User: A phenylalanine sits on a helix of the target, beside a strand, amid the surface this nanobody faces. The target is the cell division protein SepF from a Candidatus Aenigmatarchaeota archaeon, possibly just one domain.

Target sequence: MGLLSDLFKGLKAEEDLMEVPEEGEERPRVNVRVEKLHDFVDVERISRLLKEGNIIFLKTAELQKKDLGEFQNSVQKLKRNCTQFGWDIVGLEEGYLILTPAFARIER

Starting nanobody: QVQLVESGGGLVQAGGSLRLSCAASGSIFGILYMGWYRQAPGKQRELVAAILSETLTKYADSVKGRFTLSRDNAKNTVYLQMNSLKPEDTAVYYCNVFSVDPYWGQGTQVTVSS

Computed backbone of the complex, before any changes:
């Protein structure tokens, strides 16, 4: 029995001793949540949803209309959190934002 | 980097008109609003007009009915048409574009003589 045979036995034995999960077992889905930014306090709620691995489609038009300064402050805080945690953030038309957790990037 | 270039300011008599333009020197991705602020000597910078979406425009009460904000989507340019100008409209006018980060122009002087 040569060295090549011993190497093959090692690889085969590991396969035989280990039950490999089937390909196609259901994995947790990535949720895309449609959320609304009502005020600055909501920044914490949106951040928690991102920590949980959700992609967020965030409506901000009502806050923009109500209080543009609070809107600006809220977006800047979200941006800082995105930088801190490796998330991504981009604005869209009609006052939407997309935010993604660390496993996803937004192509620009 | 992207720079905002303002134009169209100047001296005008009361009752006159000016049209301000603001163009980006490059692309700003993900614009959430764009508009104009102004600052008179000794006063705080104040919002004049902003387009929050193509259908939603906000104006300061003092300029409603006299100023019109518009956008040329093809050129990434925003315009402020200022009609029926008054001496109290005298200020430096600043273009502002907000994506996730704010961008500001250098300002253009508008002077309205009586």
């Amino acid at each position: 029995m040569g060295l090549l045979s011993d190497l093959f036995k090692g690889l085969k034995a590991e396969e035989d001793l280990m039950e490999v999960p089937e390909e196609g077992e259901e994995r947790p889905r990535v949720n895309v949540r449609v959320e609304k930014l009502h005020d600055f306090v909501d920044v914490e709620r949106i951040s928690r949803l991102l920590k949980e691995g959700n992609i967020i489609f965030l409506k901000t038009a009502e806050l923009q209309k109500k209080d543009l300064g609070e809107f600006q402050n809220s977006v800047q805080k979200l941006k800082r959190n995105c930088t801190q945690f490796g998330w991504d953030i981009v604005g869209l038309e009609e006052g939407y934002l997309i935010l993604t957790p660390a496993f996803a990037r937004i192509e620009r | 980097q992207v720079q905002l270039v303002e134009s169209g300011g100047g001296l005008v008599q009361a009752g006159g008109s000016l049209r301000l333009s603001c163009a980006a020197s490059g692309s700003i991705f993900g614009i959430l609003y764009m508009g104009w602020y102004r600052q008179a000597p000794g006063k705080q910078r104040e919002l004049v007009a902003a387009i929050l979406s193509e259908t939603l425009t906000k104006y300061a009460d003092s300029v409603k009915g006299r100023f019109t904000l518009s956008r040329d989507n093809a050129k990434n340019t925003v315009y402020l048409q200022m009609n029926s100008l008054k001496p109290e409209d005298t200020a430096v006018y600043y273009c502002n574009v907000f994506s996730v980060d704010p961008y500001w122009g250098q300002g253009t002087q508008v002077t309205v003589s009586s």

How do they meet?

Advisor: All structures and binding outcomes here are computed, not measured. Numbering is sequential along each chain, without an antibody scheme. The phenylalanine is target Phe71, contacted by the binder's Leu32 and Tyr33 in CDR1 and Phe98 in CDR3. CDR2 lies against target Gln64, Lys65 and Leu68. Each round substitutes binder residues in the current lead, initially this nanobody.

User: What does F98Y do in CDR3?

Advisor: Predicted binding is weaker. Phe98 packs against target Phe71, Gln72, Val75 and Gln76. Tyrosine adds a hydrogen bond to the Gln72 backbone but loses Gln76, so its hydroxyl may be awkward against this helix.

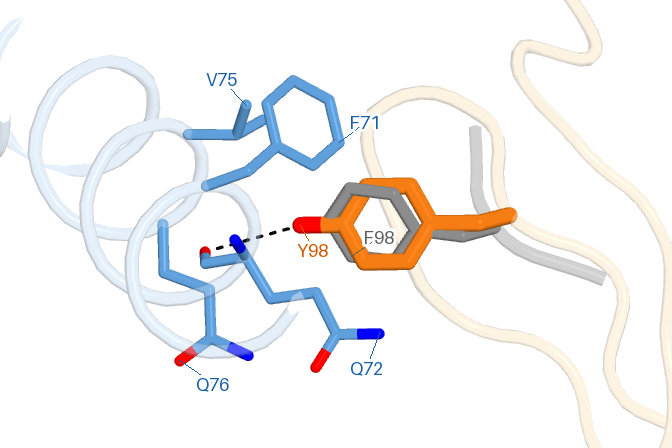
F98Y by target Phe71, Gln72, Val75 and Gln76, with the old side chain gray, the new orange and the target blue. The close-ups each come from a single predicted structure, whose polar contacts are dashed; the text counts only contacts that most of the models share.

User: And M34E in CDR1?

Advisor: This is expected to be a stronger binder and becomes the current lead. Neither methionine nor glutamate touches the target steadily, so contacts do not explain the gain.

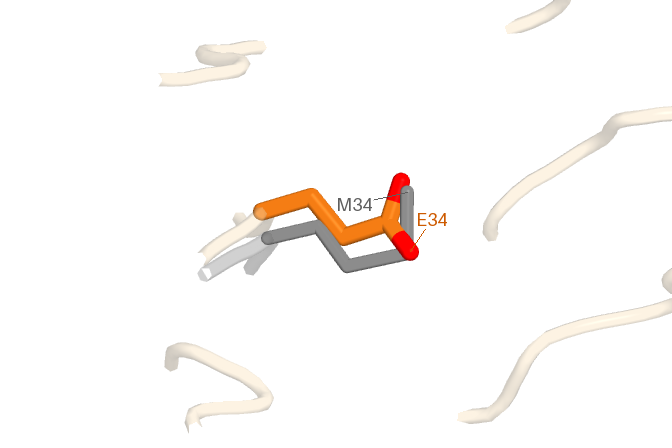
M34E, with no target residue near enough to draw.

User: What about L32E with S53F?

Advisor: The pair is predicted to be severely damaging, with no reliable bound arrangement. Leu32 normally nestles among target Phe71, Gly91, Gly95 and Leu97, while Ser53 in CDR2 rests on target Glu94. Charge in that greasy hollow, a bulky ring at 53, or both could be responsible.

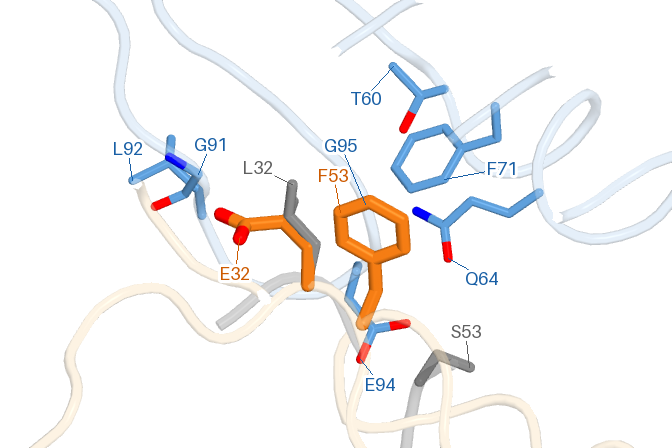
L32E and S53F, overlaid on the earlier design's pose, near target Phe71, Gly91, Glu94 and Gly95.

User: How do G30K and L56F fare?

Advisor: Predicted binding weakens. Where glycine only grazes target Gly91, Lys30 packs against it and forms a salt bridge with target Glu93. Phe56 rests on target Lys65 as leucine does. Other contacts with target Gln72 and Lys79 disappear, so a new salt bridge is no guarantee.

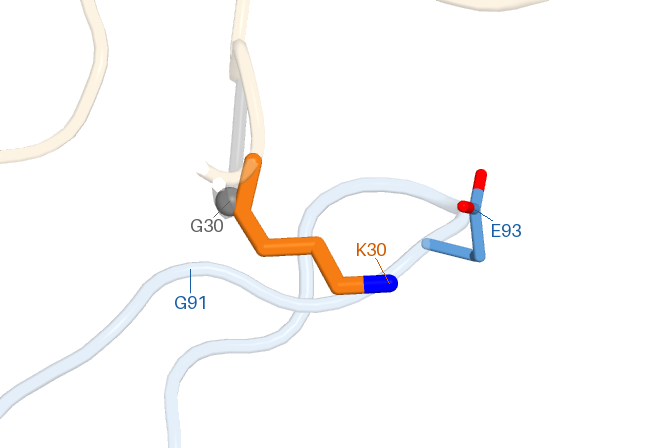
G30K beside target Gly91 and Glu93.

User: And G30D with I31S?

Advisor: Expect a much weaker binder. Asp30 packs on target Val90 and Gly91, but Ser31 loses isoleucine's light touch on target Leu92. The binder's Phe29 also leaves target Val90 and Arg108, suggesting that CDR1 shifts.

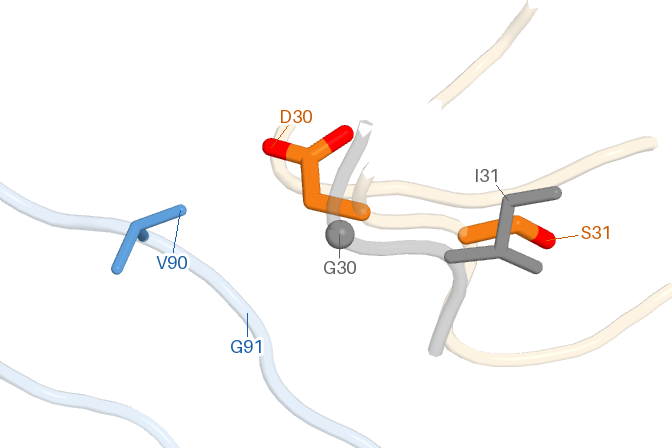
G30D and I31S near target Val90 and Gly91.

User: What happens with F29R and L32T?

Advisor: Predicted binding falls sharply. Arg29 merely brushes target Val90 and Arg108, where phenylalanine packs, and the smaller Thr32 keeps only target Phe71. Both remove hydrophobic surface, though their shares of the loss cannot be separated.

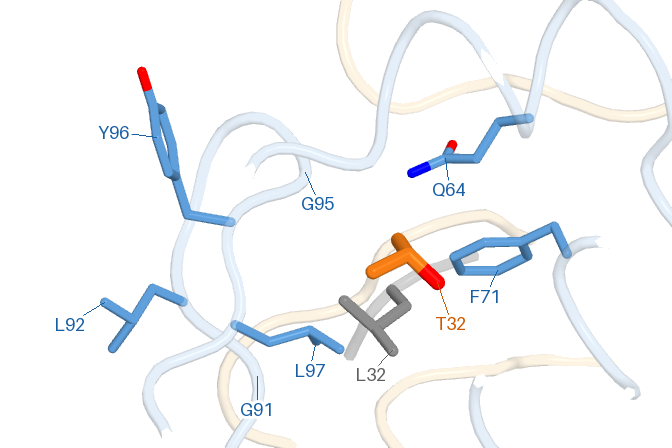
L32T amid target Phe71, Gly91, Gly95 and Leu97.

User: What about I31V with P102N?

Advisor: They are predicted to be tolerated, with essentially no change, and the current lead stays. Val31 grazes target Leu92 as isoleucine does. Asn102 in CDR3 trades proline's faint contact with target Gln76 for a hydrogen bond to target Gln72, while the binder's Tyr37 loses its own bond there, perhaps cancelling the benefit.

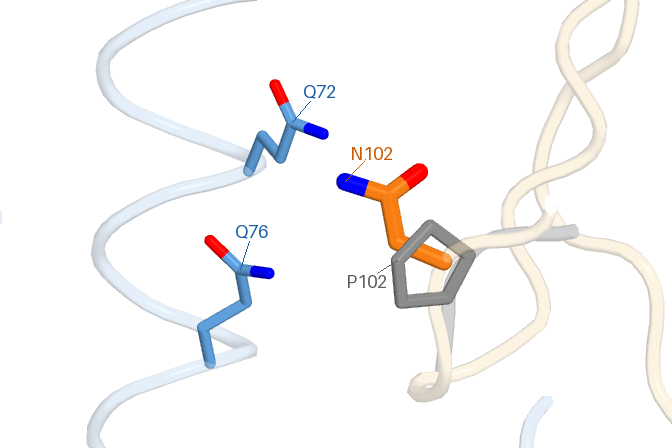
P102N by target Gln72 and Gln76.

User: And Y33R with S53L?

Advisor: Predicted binding is far weaker, and no dependable pose emerges. Tyr33 ordinarily covers target Leu68 and Phe71 and hydrogen-bonds to target Gln72, a dual role arginine may fill poorly. Leucine could also crowd the spot where Ser53 meets target Glu94.

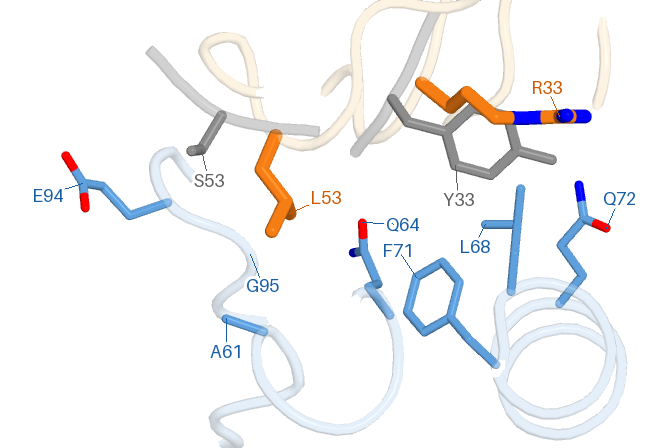
Y33R and S53L near target Leu68, Phe71, Gln72 and Glu94.

User: How about G30Y and S53N?

Advisor: The variant is expected to be a weaker binder. Tyr30 spreads over target Gly91, Leu92 and Glu93, and Asn53 exchanges packing on target Glu94 for hydrogen bonds to Gln64 and the Gly95 backbone. Contacts with target Gln72 and Lys79 lapse elsewhere, possibly offsetting these additions.

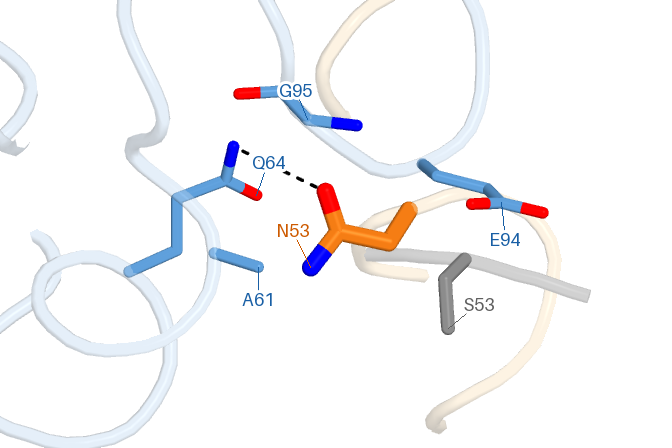
S53N among target Ala61, Gln64, Glu94 and Gly95.

User: What if P102N comes with I31T?

Advisor: That is predicted to be damaging. Thr31 still skims target Leu92, but Asn102 only brushes target Gln72 and Gln76, and the binder's Phe29 loses its packing. Since the valine version is tolerated, position 31 seems to prefer a nonpolar side chain, perhaps to support CDR1.

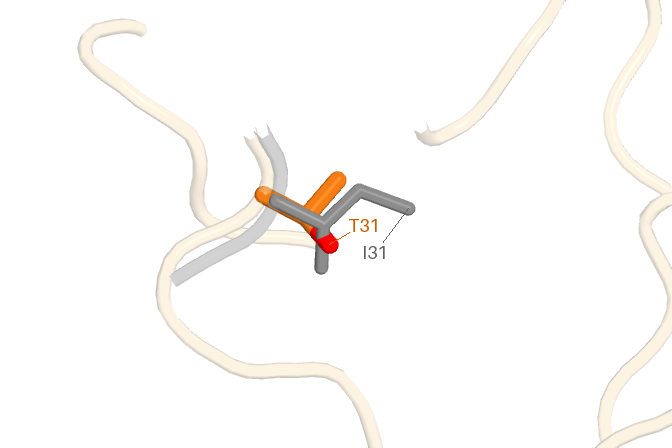
I31T, with no target residue within drawing range.

User: And Y33Q with F98L?

Advisor: Predicted binding is much weaker. Gln33 hydrogen-bonds to target Gln64 and Gln72 but gives up tyrosine's packing, while Leu98 retains only target Phe71. Polar bonds apparently cannot replace these rings' broad cover of the helix.

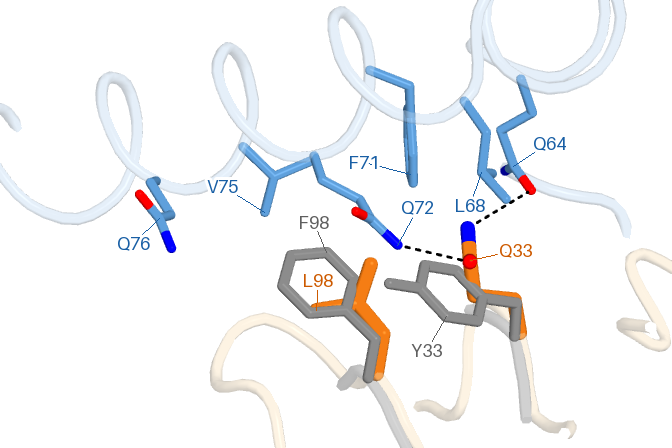
Y33Q and F98L along target Gln64, Leu68, Phe71, Gln72 and Val75.

User: What do L56D and N96M do?

Advisor: Together they are predicted to be advantageous, and both enter the current lead. Asp56 packs against target Lys65 as leucine does, now offering an opposite charge. Met96 in CDR3 just reaches target Gln72, where asparagine has no steady contact. Some contacts with Gln72 and Lys65 vanish elsewhere, so charge complementarity is only a plausible explanation.

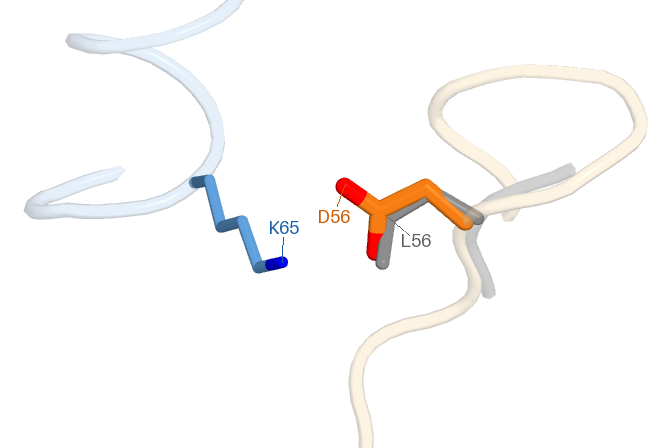
L56D next to target Lys65.

User: What about L52M with V100W?

Advisor: Predicted binding drops steeply. Met52 keeps leucine's contacts with target Gln64 and Leu68. Trp100 extends valine's contacts with target Val75 and Ile89 to Lys79, Val90 and Leu97, but the binder's Phe29 loses its packing and Leu32 leaves target Gly91. The large ring may displace CDR1.

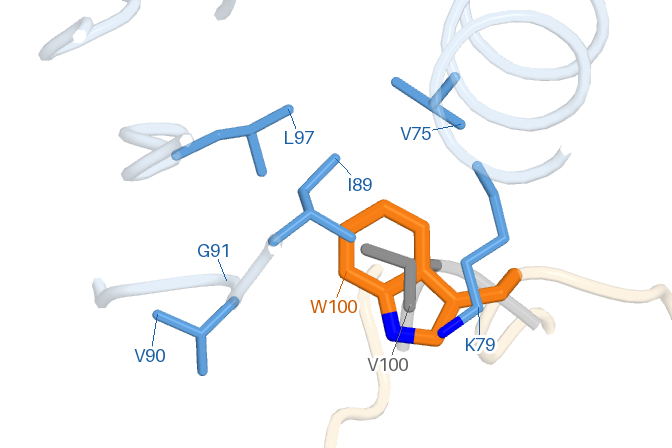
V100W among target Val75, Lys79, Ile89, Val90 and Leu97.

User: And T55D with T57I in CDR2?

Advisor: Predicted binding is stronger, and both are carried forward. Neither position contacts the target steadily, before or after. However, the binder's Ser53 gains hydrogen bonds to target Gln64, and its Glu54 packs on target Ala61, suggesting a better seated loop despite a lost framework contact with target Leu68.

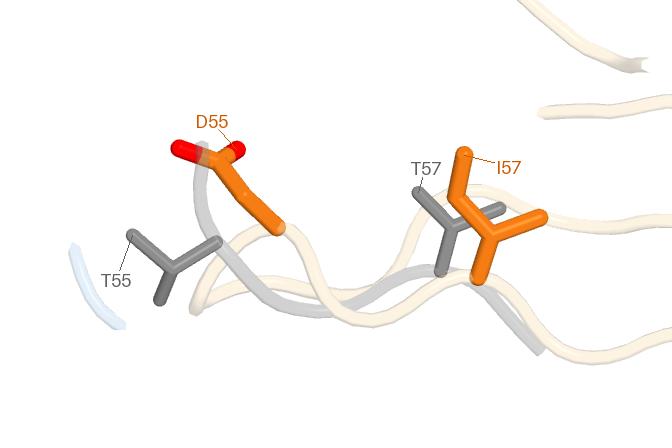
T55D and T57I, with no target residue close enough to show.

User: What does L32F do alone?

Advisor: It is predicted to be highly damaging. Phenylalanine keeps leucine's partners and adds target Tyr96, but the binder's Phe29 loses target Arg108 and its Val100 loses target Val75. The hollow probably cannot take a ring without disturbing the neighbors.

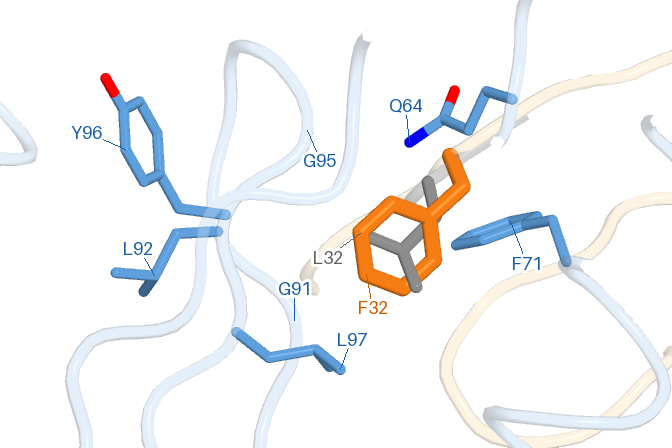
L32F amid target Phe71, Gly91, Gly95, Tyr96 and Leu97.

User: And F98I?

Advisor: A far weaker binder is expected. Isoleucine holds none of phenylalanine's contacts with target Phe71, Gln72, Val75 and Gln76. Hydrophobicity alone seems insufficient without the ring's reach and flat face.

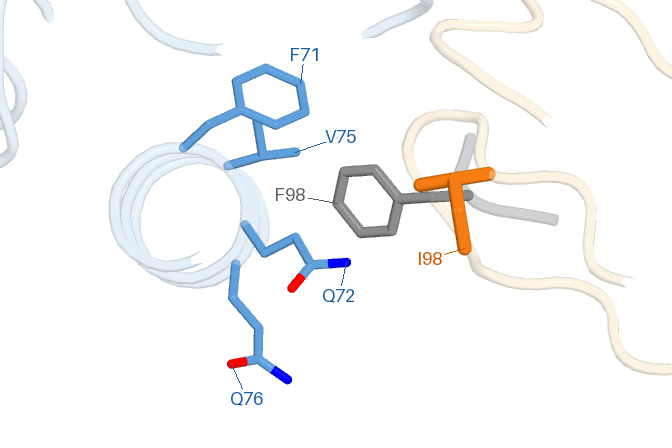
F98I facing target Phe71, Gln72, Val75 and Gln76.

User: What about F98I together with V100P?

Advisor: Predicted binding is again far below the current lead's. Ile98 touches only target Gln72, and Pro100 keeps target Ile89 while losing Val75 and Val90. New hydrogen bonds elsewhere apparently cannot make up for the thinner CDR3 packing.

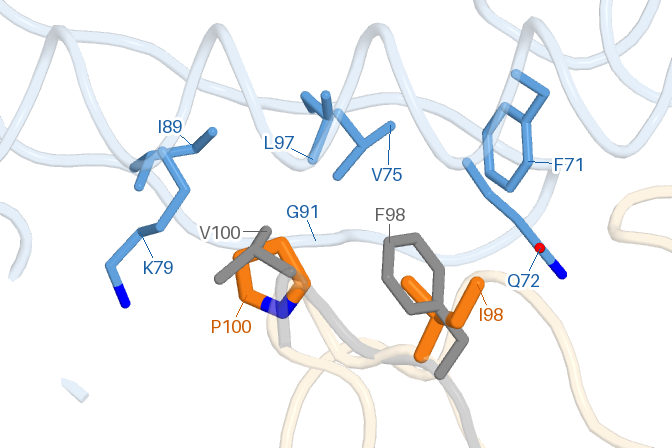
V100P and F98I near target Phe71, Gln72, Val75 and Ile89.

User: How do L52F and S53E fare?

Advisor: They are predicted to be very damaging. Phe52 keeps target Gln64 and Leu68 but loses Lys65. Glu53 bonds to the backbone of target Glu94 instead of to Gln64, and the binder's Glu54 loses its salt bridge with target Lys65. Extra bulk or neighboring negative charges may unseat CDR2.

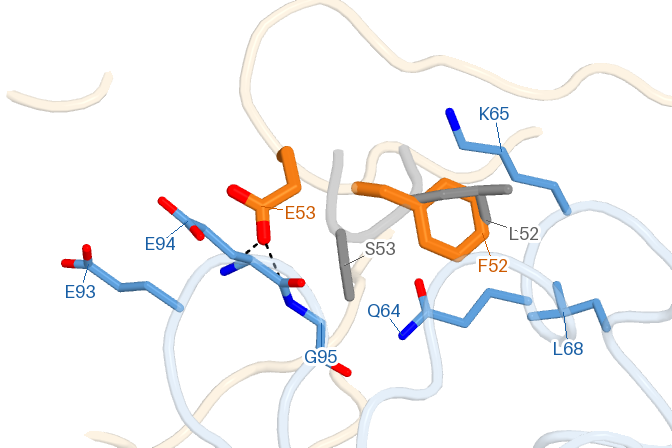
S53E and L52F by target Gln64, Lys65, Leu68 and Glu94.

User: And L32W?

Advisor: Predicted binding is far weaker, with no convincing placement on the target. Tryptophan is probably too large for the space leucine fills between target Phe71, Gly91, Gly95 and Leu97.

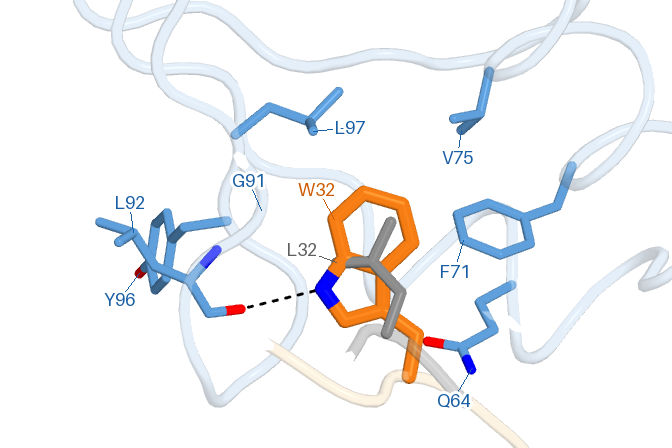
L32W near target Phe71, Gly91 and Leu97.

User: Which design comes out best overall?

Advisor: The one carrying M34E, T55D, L56D, T57I and N96M. It has a confidently modelled interface and is expected to be a much stronger binder than the start.

Its sequence: QVQLVESGGGLVQAGGSLRLSCAASGSIFGILYEGWYRQAPGKQRELVAAILSEDDIKYADSVKGRFTLSRDNAKNTVYLQMNSLKPEDTAVYYCMVFSVDPYWGQGTQVTVSS

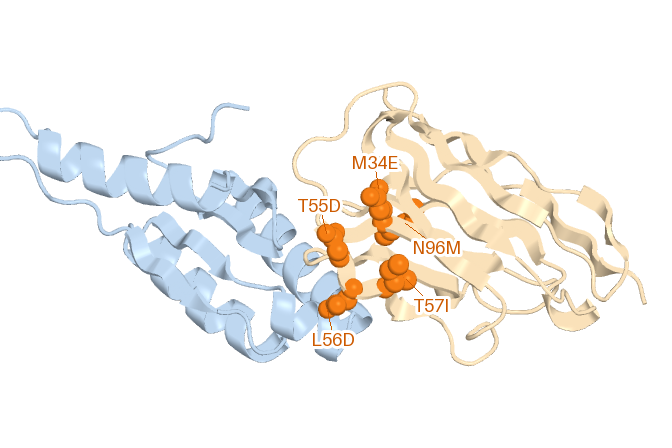
The final complex, with the target pale blue, the binder pale orange and side chains that differ from the start as orange spheres.

User: So what does this target want?

Advisor: The predictions favor a closely fitted hydrophobic center around target Phe71: leucine at binder position 32 and phenylalanine at 98, where even single substitutions weaken predicted binding. The favored design also keeps Tyr33 on that helix, Phe29 against target Val90 and Arg108, a compact Val100, Leu52 and a nonpolar residue at 31, though these are changed only in pairs.

At the rim, the predictions favor a small Ser53 bonding to target Gln64 and acidic side chains facing the target's lysines: Glu54 and Asp56 form salt bridges with Lys65, and Asp101 with Lys79. The predicted gains come from outside the center, sometimes without direct contact. The models argue against rings at 32, aliphatic replacements at 98, and bulky additions that win contacts locally while costing their neighbors' packing.